The target is a DUF11 domain-containing protein from Thiotrichales, and the sequence used here may represent a single domain of it. The modelled site combines loop and helical residues near the N-terminus with a neighbouring surface of strands and loops.

Target sequence: MFPKLHLFKKRDYAYLLVAASVIAGGIAIANTQTSKAPLQNTMTAYVVSVDQAGKEVLQPATEVEPGQTVEYQLTYENTGTNPLKDLIVTGPVPRVTAYIGKSAFTEAKAALQVSIDGGKTFENEPVKRMVKDANGKKVEKVIPPSAYTHLRWTMKEPLNAGEVQNFAYRSTVK

The starting design is a helical minibinder of 67 residues: SIYEDFKEVYERLSKVPGVDLDRVRKKYDSLDEEMQETFIDLMDAFLFAVFAGQAGAFEFLELILNQ

Predicted complex (target, then binder):
């Protein structure tokens, strides 16, 4: 439920991420979207800060500001009685954030790929593209992680009945 | 370009059942360039909410389109 607000003012960027985080963080929900498979998934967003002792502290993301680090945690559970093979887990990176390179993490045996085109295609890191230099010559450039729009893990082993797997990644609020 | 960013988001929106694509395009076309960038960010936030299974995603979309 969103309050009445004027969404096209610059100060609303913080609200954009808070709205997305509240929407994502409010998911105690119906596994209605993905599949006819018995798979339950949740996504939770945290703001990462450092306490006076230098230890990282994660707090549920209710409000965020430019420059803050957000960690998204994805949980997938097989609620059925059969193994789920070839599971693919996608983690979108909101446009108002920039993916932090090498922050993707899972204990699962999975291959990580990334997208720079809104999830249409995925490829291994490093992402490289041919561009023209000042002389018109094609040179290869490494695309920075801040351009990533999605992450994708492809599990190498089944998610067995009753099993839970976790995936995480971080971004900086722009 | 901003137009290419919009096309990317528009294509993703086209895969979500219940999205009125004509309203989305009309709203985008009615905005100046600065507001078009914000609009694209708002559409991305909607897509993120749909991905997350958040019950209020379409109410959020309606709020945006009625601005």
């Amino acid at each position: 439920m969103f309050p009445k607000l004027h969404l096209f003012k610059k100060r609303d960027y913080a609200y954009l991420l808070v709205a997305a985080s509240v929407i994502a963080g409010g998911i105690a929900i119906a596994n209605t979207q993905t599949s006819k498979a018995p798979l339950q998934n949740t996504m939770t967003a945290y703001v990462v800060s450092v306490d006076q002792a230098g230890k990282e502290v994660l707090q549920p993301a209710t409000e965020v500001e430019p420059g803050q680090t957000v960690e998204y945690q994805l949980t997938y559970e097989n609620t059925g009685t059969n193994p789920l093979k070839d599971l693919i887990v996608t983690g979108p990176v909101p446009r108002v954030t920039a993916y932090i390179g090498k922050s993707a993490f899972t204990e699962a045996k999975a291959a990580l790929q990334v997208s720079i085109d809104g999830g249409k295609t995925f490829e291994n890191e490093p992402v490289k593209r041919m561009v023209k230099d000042a002389n018109g010559k094609k040179v290869e450039k490494v695309i920075p992680p801040s351009a990533y729009t999605h992450l994708r893990w492809t599990m190498k082993e089944p998610l067995n009945a009753g099993e839970v797997q976790n995936f995480a990644y971080r971004s900086t609020v722009k | 370009s901003i137009y290419e960013d919009f096309k990317e988001v528009y294509e993703r929106l086209s895969k979500v059942p219940g999205v009125d694509l004509d309203r989305v395009r009309k709203k985008y076309d009615s905005l100046d360039e600065e507001m078009q960038e914000t609009f694209i960010d708002l559409m991305d936030a909607f897509l993120f909410a749909v991905f997350a299974g958040q019950a209020g995603a379409f109410e959020f979309l309606e709020l945006i389109l009625n601005q």

All structures and outcomes here are computed rather than measured, with the effect of each substitution inferred from the predicted interface. Each variant is built on the baseline, meaning the best design up to that point, and is compared with it.

The change p.Phe51Asn loosens the binder's predicted hold on the target. In the starting design, Phe51 on binder helix 3 rests against target Met43 and Pro92. The asparagine variant cannot be placed reliably on the target, so its contacts are unknown. A small polar amide is probably a poor replacement for an aromatic ring against these nonpolar side chains. The starting design remains the baseline.

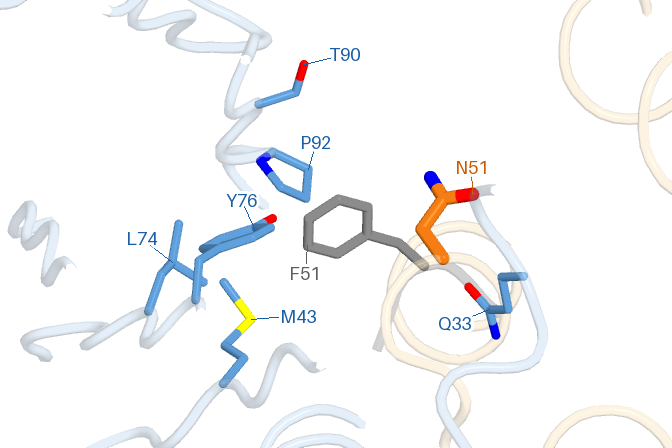
Substitution p.Phe51Asn is laid onto the baseline pose, with the old side chain in gray, the new one in orange and target residues, including Met43, Thr90 and Pro92, in blue. Only one of the repeated predictions is pictured each time, with dashes for its possible hydrogen bonds; only those that persist from model to model count as bonds in the text.

The effect of p.Leu63Glu is strongly favorable for predicted binding. Leu63, on binder helix 4, only grazes target Phe2 and Leu7, whereas the glutamate lies against target Lys4. Contacts also appear elsewhere: binder Thr38 meets target Tyr13, binder Phe60 meets target Leu16, and binder Ile64 meets target Phe8. An acidic side chain near a lysine plausibly suits this position better than an underused hydrophobic one, although no salt bridge between them is modelled. The substitution is carried forward.

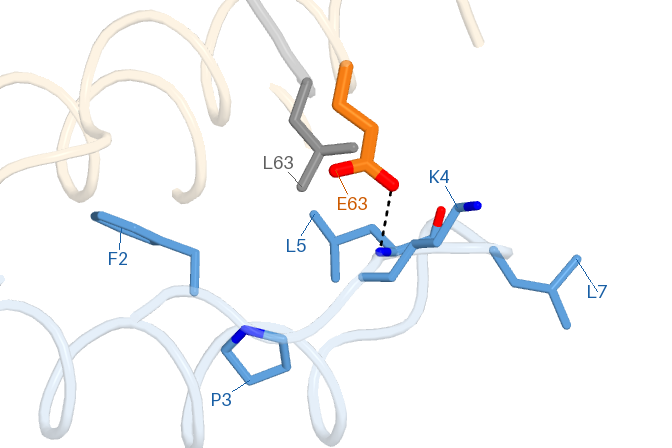
Substitution p.Leu63Glu is shown with target Phe2, Pro3, Lys4, Leu5 and Leu7.

If p.Gly53Phe + p.Gln54Tyr is introduced, the baseline is predicted to be the better binder by far. Both positions lie in the loop between binder helices 3 and 4, where Gly53 has no consistent target contact and Gln54 touches target Phe2. The variant yields no dependable binding arrangement. Two aromatic side chains may crowd the loop, or the turn may need the backbone freedom of glycine, but this pair does not separate the two substitutions. Neither is kept.

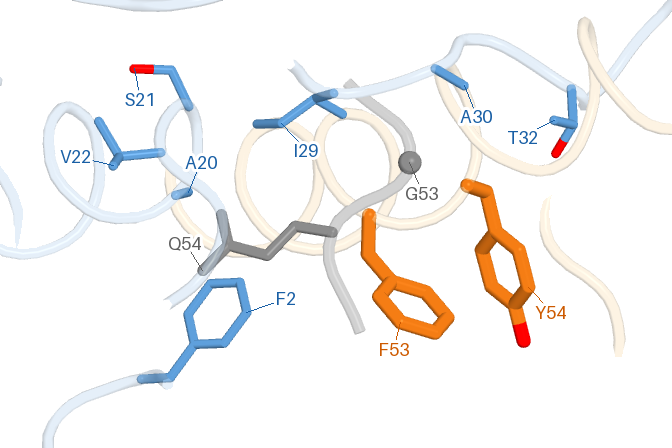
The pair p.Gly53Phe + p.Gln54Tyr is laid onto the baseline pose near target Phe2, Ala20, Val22 and Ile29.

The change p.Val9Ile + p.Ala45Leu tightens the modelled hold on the target. Position 9, on binder helix 1, makes only marginal contact with target Arg95 as either valine or isoleucine. On binder helix 3, Ala45 just reaches target Leu17, while Leu45 packs against target Val96. Binder Glu37 switches its salt bridge from target Lys10 to Arg95, binder Leu42 moves from target Phe8 to Leu7, and binder Ile64 loses target Phe8. Better filling of a nonpolar space by Leu45 is a reasonable interpretation, but neither substitution is tested alone, so the gain belongs to the pair. Both enter the baseline.

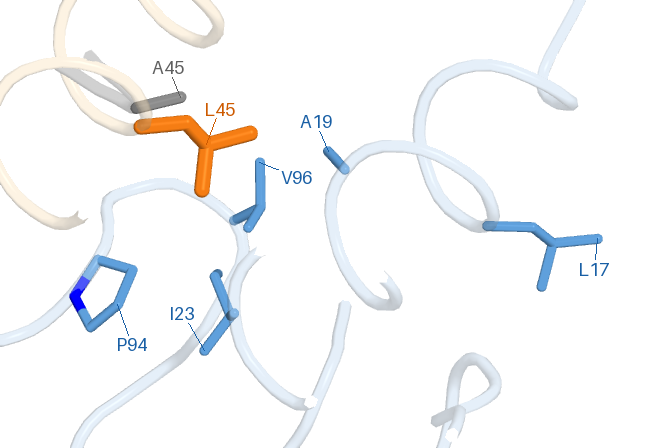
Substitution p.Ala45Leu is shown with target Leu17, Ala19, Ile23, Pro94 and Val96.

For p.Ala57Met, the computed effect on binding is favorable. Ala57, on binder helix 4, brushes target Phe2, and the methionine has no persistent target contact, so local contacts do not explain the gain. Farther away, binder Thr38 now packs against target Lys10, and binder Asp41 forms a salt bridge with the same lysine. The benefit may therefore be indirect, arising from how the binder sits against the target's N-terminal region. Met57 joins Ile9, Leu45 and Glu63 in the baseline.

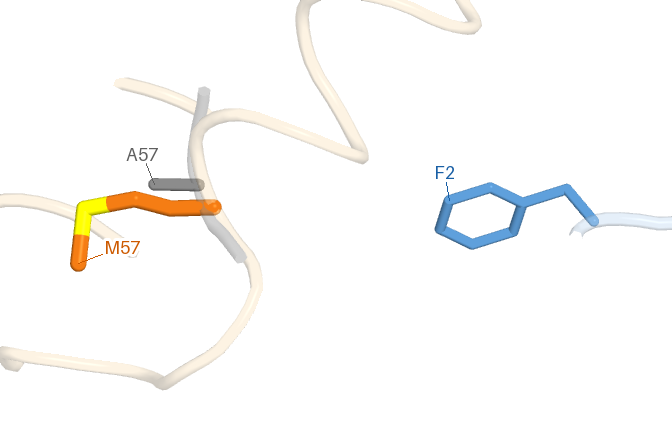
Substitution p.Ala57Met is shown with target Phe2.

If p.Leu42Trp + p.Gln67Leu is applied, the baseline is expected to bind far better than the variant. Leu42, on binder helix 3, lies against target Phe8 and Tyr15, while the tryptophan contacts target Leu7, Phe8 and Tyr13. The binder's terminal Gln67 touches target Leu5 and Phe8 and hydrogen-bonds to the Leu5 backbone. A leucine side chain cannot make that bond and instead meets target Leu7. The binder shifts position, bringing its Gln54 to target Phe2 and breaking the bridge from its Asp41 to target Lys10. Added bulk, the lost hydrogen bond or both could be responsible, and the pair is dropped.

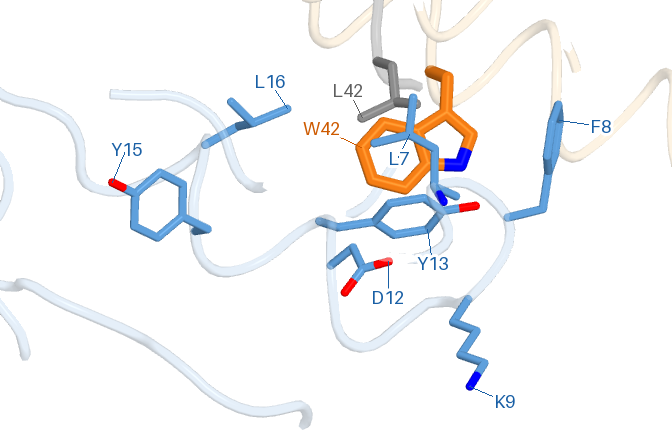
Substitution p.Leu42Trp is shown with target residues including Leu7, Phe8, Tyr13 and Tyr15.

With the change p.Phe48Ile, the predicted hold is much looser. Phe48, on binder helix 3, sits among target Met43, Tyr72, Pro92 and Pro94. Isoleucine keeps the prolines but no longer reaches the methionine or tyrosine. Binder Asp41 also loses its bridge to target Lys10, and binder Leu45 leaves target Val96. Hydrophobicity alone appears insufficient here, probably because a shorter, branched side chain cannot span the patch as a flat ring does. The baseline keeps Phe48.

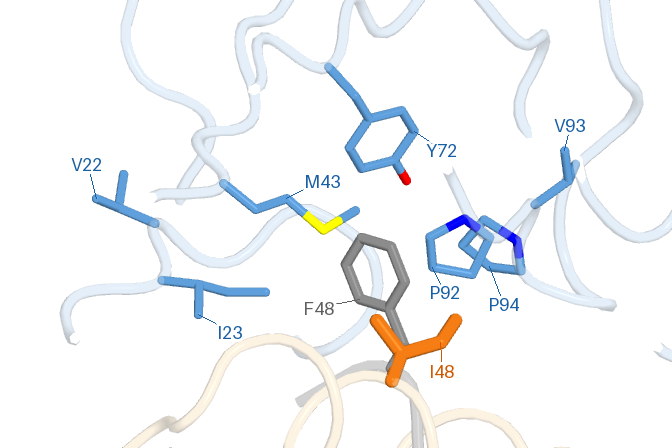
Substitution p.Phe48Ile is shown with target residues including Met43, Tyr72, Pro92 and Pro94.

The effect of p.Gly53Trp is strongly unfavorable for predicted binding. In the current baseline, this binder loop glycine lightly touches target Ile29, and with tryptophan the complex is too uncertain to assign contacts. The result agrees with the earlier variant containing Phe53 and shows that a large aromatic residue here can impair the prediction on its own. Limited room and a need for glycine's flexibility both remain plausible causes. Gly53 stays.

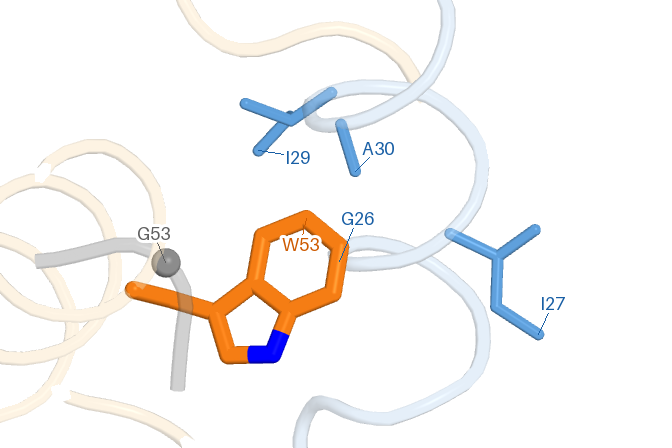
Substitution p.Gly53Trp is shown with target Gly26, Ile27, Ile29 and Ala30.

If p.Glu8Ala is made, the baseline remains much the better predicted binder. Glu8, on binder helix 1, lies against target Asp117 and Gly118 and hydrogen-bonds to the Gly118 backbone. No reliable placement emerges for the alanine variant. A methyl group offers neither the reach nor the hydrogen-bond acceptors of glutamate, which suggests that the longer side chain helps seat helix 1 on this target loop. The substitution is not retained.

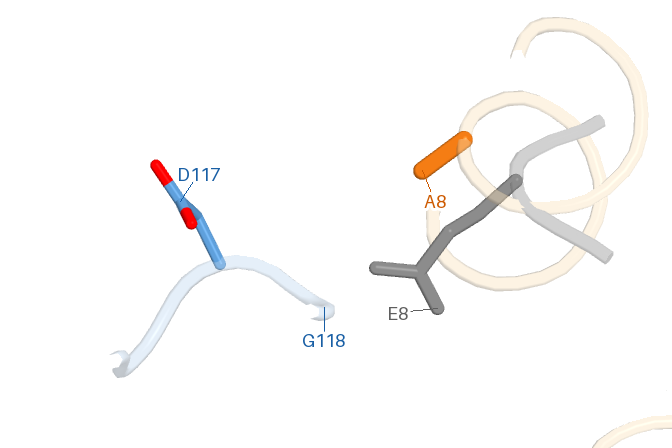
Substitution p.Glu8Ala is shown with target Asp117 and Gly118.

The change p.Asp41Glu leaves the modelled hold about the same. Asp41, on binder helix 3, forms salt bridges with target Lys10 and Arg95 and touches target Val96. Glutamate preserves the Lys10 bridge and the Val96 contact and adds packing against Lys10, but gives up the Arg95 bridge. Binder Leu45 trades target Val96 for Tyr13, and binder Glu8 loses its hydrogen bond to target Gly118, so that bond alone may not explain the result for p.Glu8Ala. Retaining the negative charge seems to make the extra length tolerable. With no clear gain, the baseline keeps Asp41.

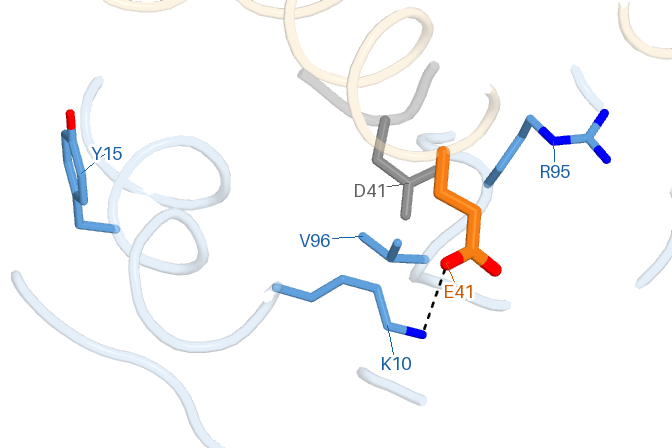
Substitution p.Asp41Glu is shown with target Lys10, Tyr15, Arg95 and Val96.

For p.Thr38Val, the computed effect on binding is highly unfavorable. Thr38, on binder helix 3, contacts target Phe8, Lys10 and Tyr15, whereas valine contacts target Arg11 instead. Binder Phe51 gains target Leu74, but binder Asp41 loses its bridge to target Lys10 and binder Leu45 loses target Val96. Because threonine and valine are close in size and shape, the hydroxyl may be what suits this partly polar surface, although no hydrogen bond from it to the target is modelled. Thr38 is retained.

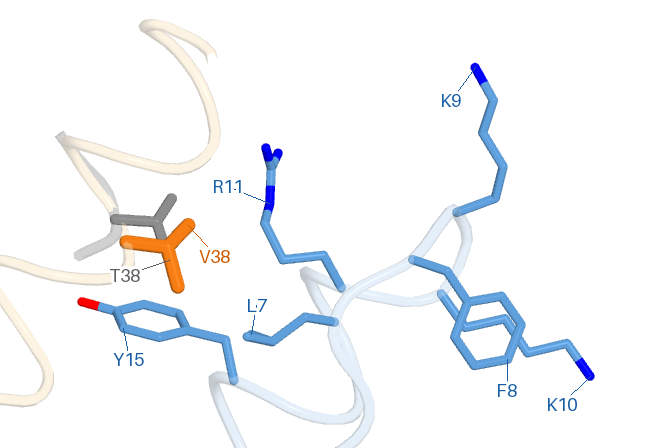
Substitution p.Thr38Val is shown with target residues including Phe8, Lys10, Arg11 and Tyr15.

If p.Phe51Met is introduced, the variant is predicted to fall far short of the baseline as a binder. Methionine at this helix 3 position keeps target Pro92 but exchanges target Met43 for Thr90, and the bridge from binder Asp41 to target Lys10 disappears. Together with the asparagine result, this suggests that the position depends on the broad, rigid face of phenylalanine, which even a flexible nonpolar chain does not reproduce. The baseline is unchanged.

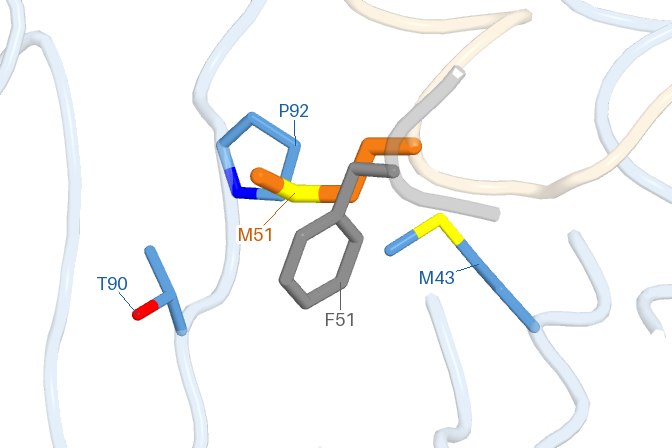
Substitution p.Phe51Met is shown with target Met43, Thr90 and Pro92.

The change p.Glu37Trp + p.Val50Thr greatly loosens the predicted hold. Both positions are on binder helix 3, where Glu37 has only glancing contact with target Lys10 and Val50 has no regular target partner. The variant has no trustworthy bound model, and the sparse baseline contacts do not account for so large a loss. Removing an acid near a basic surface or disturbing the binder's own packing could contribute, but neither substitution can be singled out. Both are set aside.

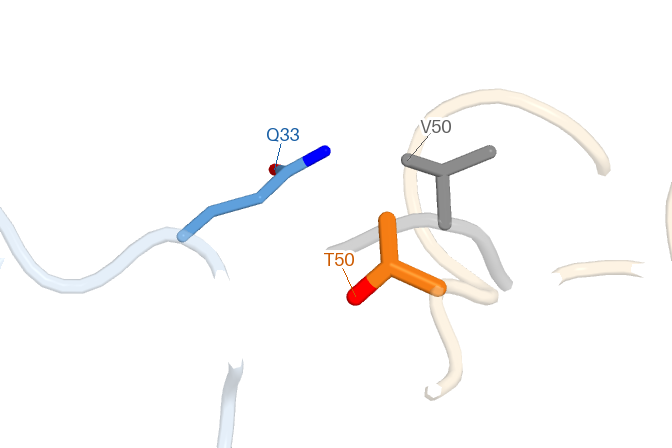
Substitution p.Val50Thr is laid onto the baseline pose with target Gln33.

The effect of p.Phe48Leu on predicted binding is strongly unfavorable. Leucine on binder helix 3 retains target Met43 and Pro92 but loses target Tyr72 and Pro94. Binder Thr38 and Asp41 lose their respective packing and salt bridge with target Lys10, and binder Leu45 separates from target Val96. Leucine and isoleucine each cover only part of the patch and both miss target Tyr72, supporting the inference that the size and shape of the ring matter. Phe48 is kept.

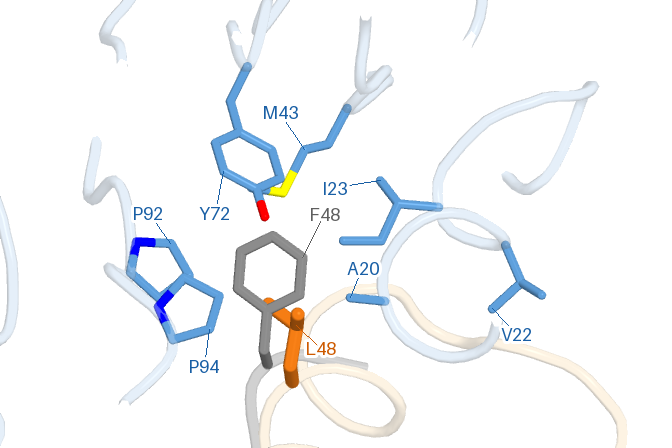
Substitution p.Phe48Leu is shown with target residues including Val22, Met43, Tyr72, Pro92 and Pro94.

If p.Asp41Ile + p.Gln54Leu is applied, the baseline is expected to be the far stronger binder. Binder Ile41 cannot form the salt bridges to target Lys10 and Arg95 and scarcely reaches target Val96. In the binder loop, baseline Gln54 hydrogen-bonds to the backbone of target Val22 and lies against target Gly25, whereas leucine only skims target Ala20. Binder Glu8 gains a bridge to target Arg95, but binder Arg12 also brings a like charge close to that residue. Binder Thr38 loses target Lys10, and binder Leu45 loses target Val96. Each substitution removes polar interactions, so either could underlie the decline, and neither is carried forward.

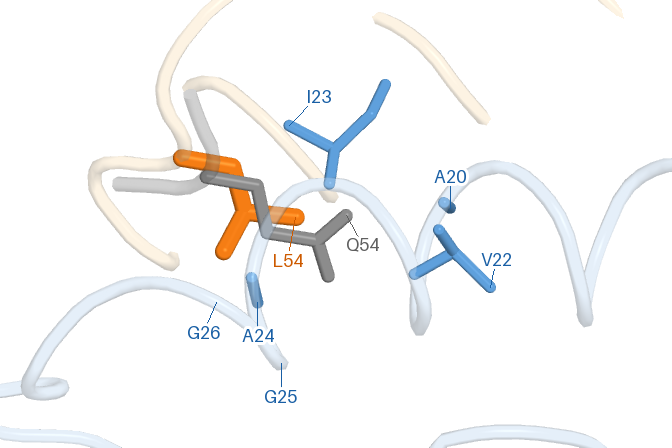
Substitution p.Gln54Leu is shown with target residues including Ala20, Val22 and Gly25.

The best design overall carries p.Val9Ile + p.Ala45Leu + p.Ala57Met + p.Leu63Glu. It is predicted to bind far better than the starting design, and its interface is modelled with confidence.

Final sequence: SIYEDFKEIYERLSKVPGVDLDRVRKKYDSLDEEMQETFIDLMDLFLFAVFAGQAGMFEFLEEILNQ

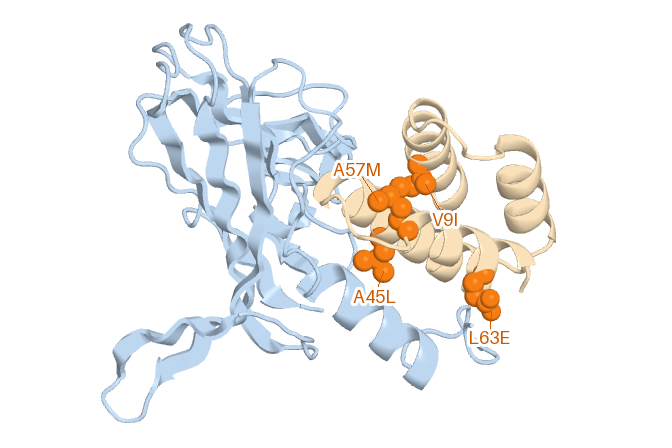
The whole final complex is shown with the target in pale blue, the binder in pale orange and the side chains that differ from the start as orange spheres.

The predictions favor a binder whose helix 3 carries both the nonpolar core of the interface and its main charge pairing. Phenylalanines at binder positions 48 and 51 cover the target patch formed by Met43, Tyr72, Pro92 and Pro94. Binder Leu45 lies against target Ala19, Val22 and Val96, while binder Leu42 and the small, polar Thr38 meet target Phe8 and Tyr15. Either aspartate or glutamate at binder position 41 pairs with target Lys10, a bridge missing from many of the poorer variants. Binder Asp5 and Asp44 engage target Arg95, although neither is varied here.

Around this core, the predictions favor binder Glu8 against the target's Asp117–Gly118 loop, glycine at binder position 53 and glutamate over leucine at 63. They also favor binder Met57 and the combination of Ile9 with Leu45. Neither Met57 nor Glu63 is a steady contact in the final model, so their benefit may be indirect. The changes to avoid, by prediction, are non-aromatic replacements at binder positions 48 and 51, bulky aromatics at 53, valine at 38 and alanine at 8. Tryptophan at 37 or 42, threonine at 50 and hydrophobic replacements for binder Asp41, Gln54 or Gln67 also warrant caution, although that evidence comes only from paired substitutions.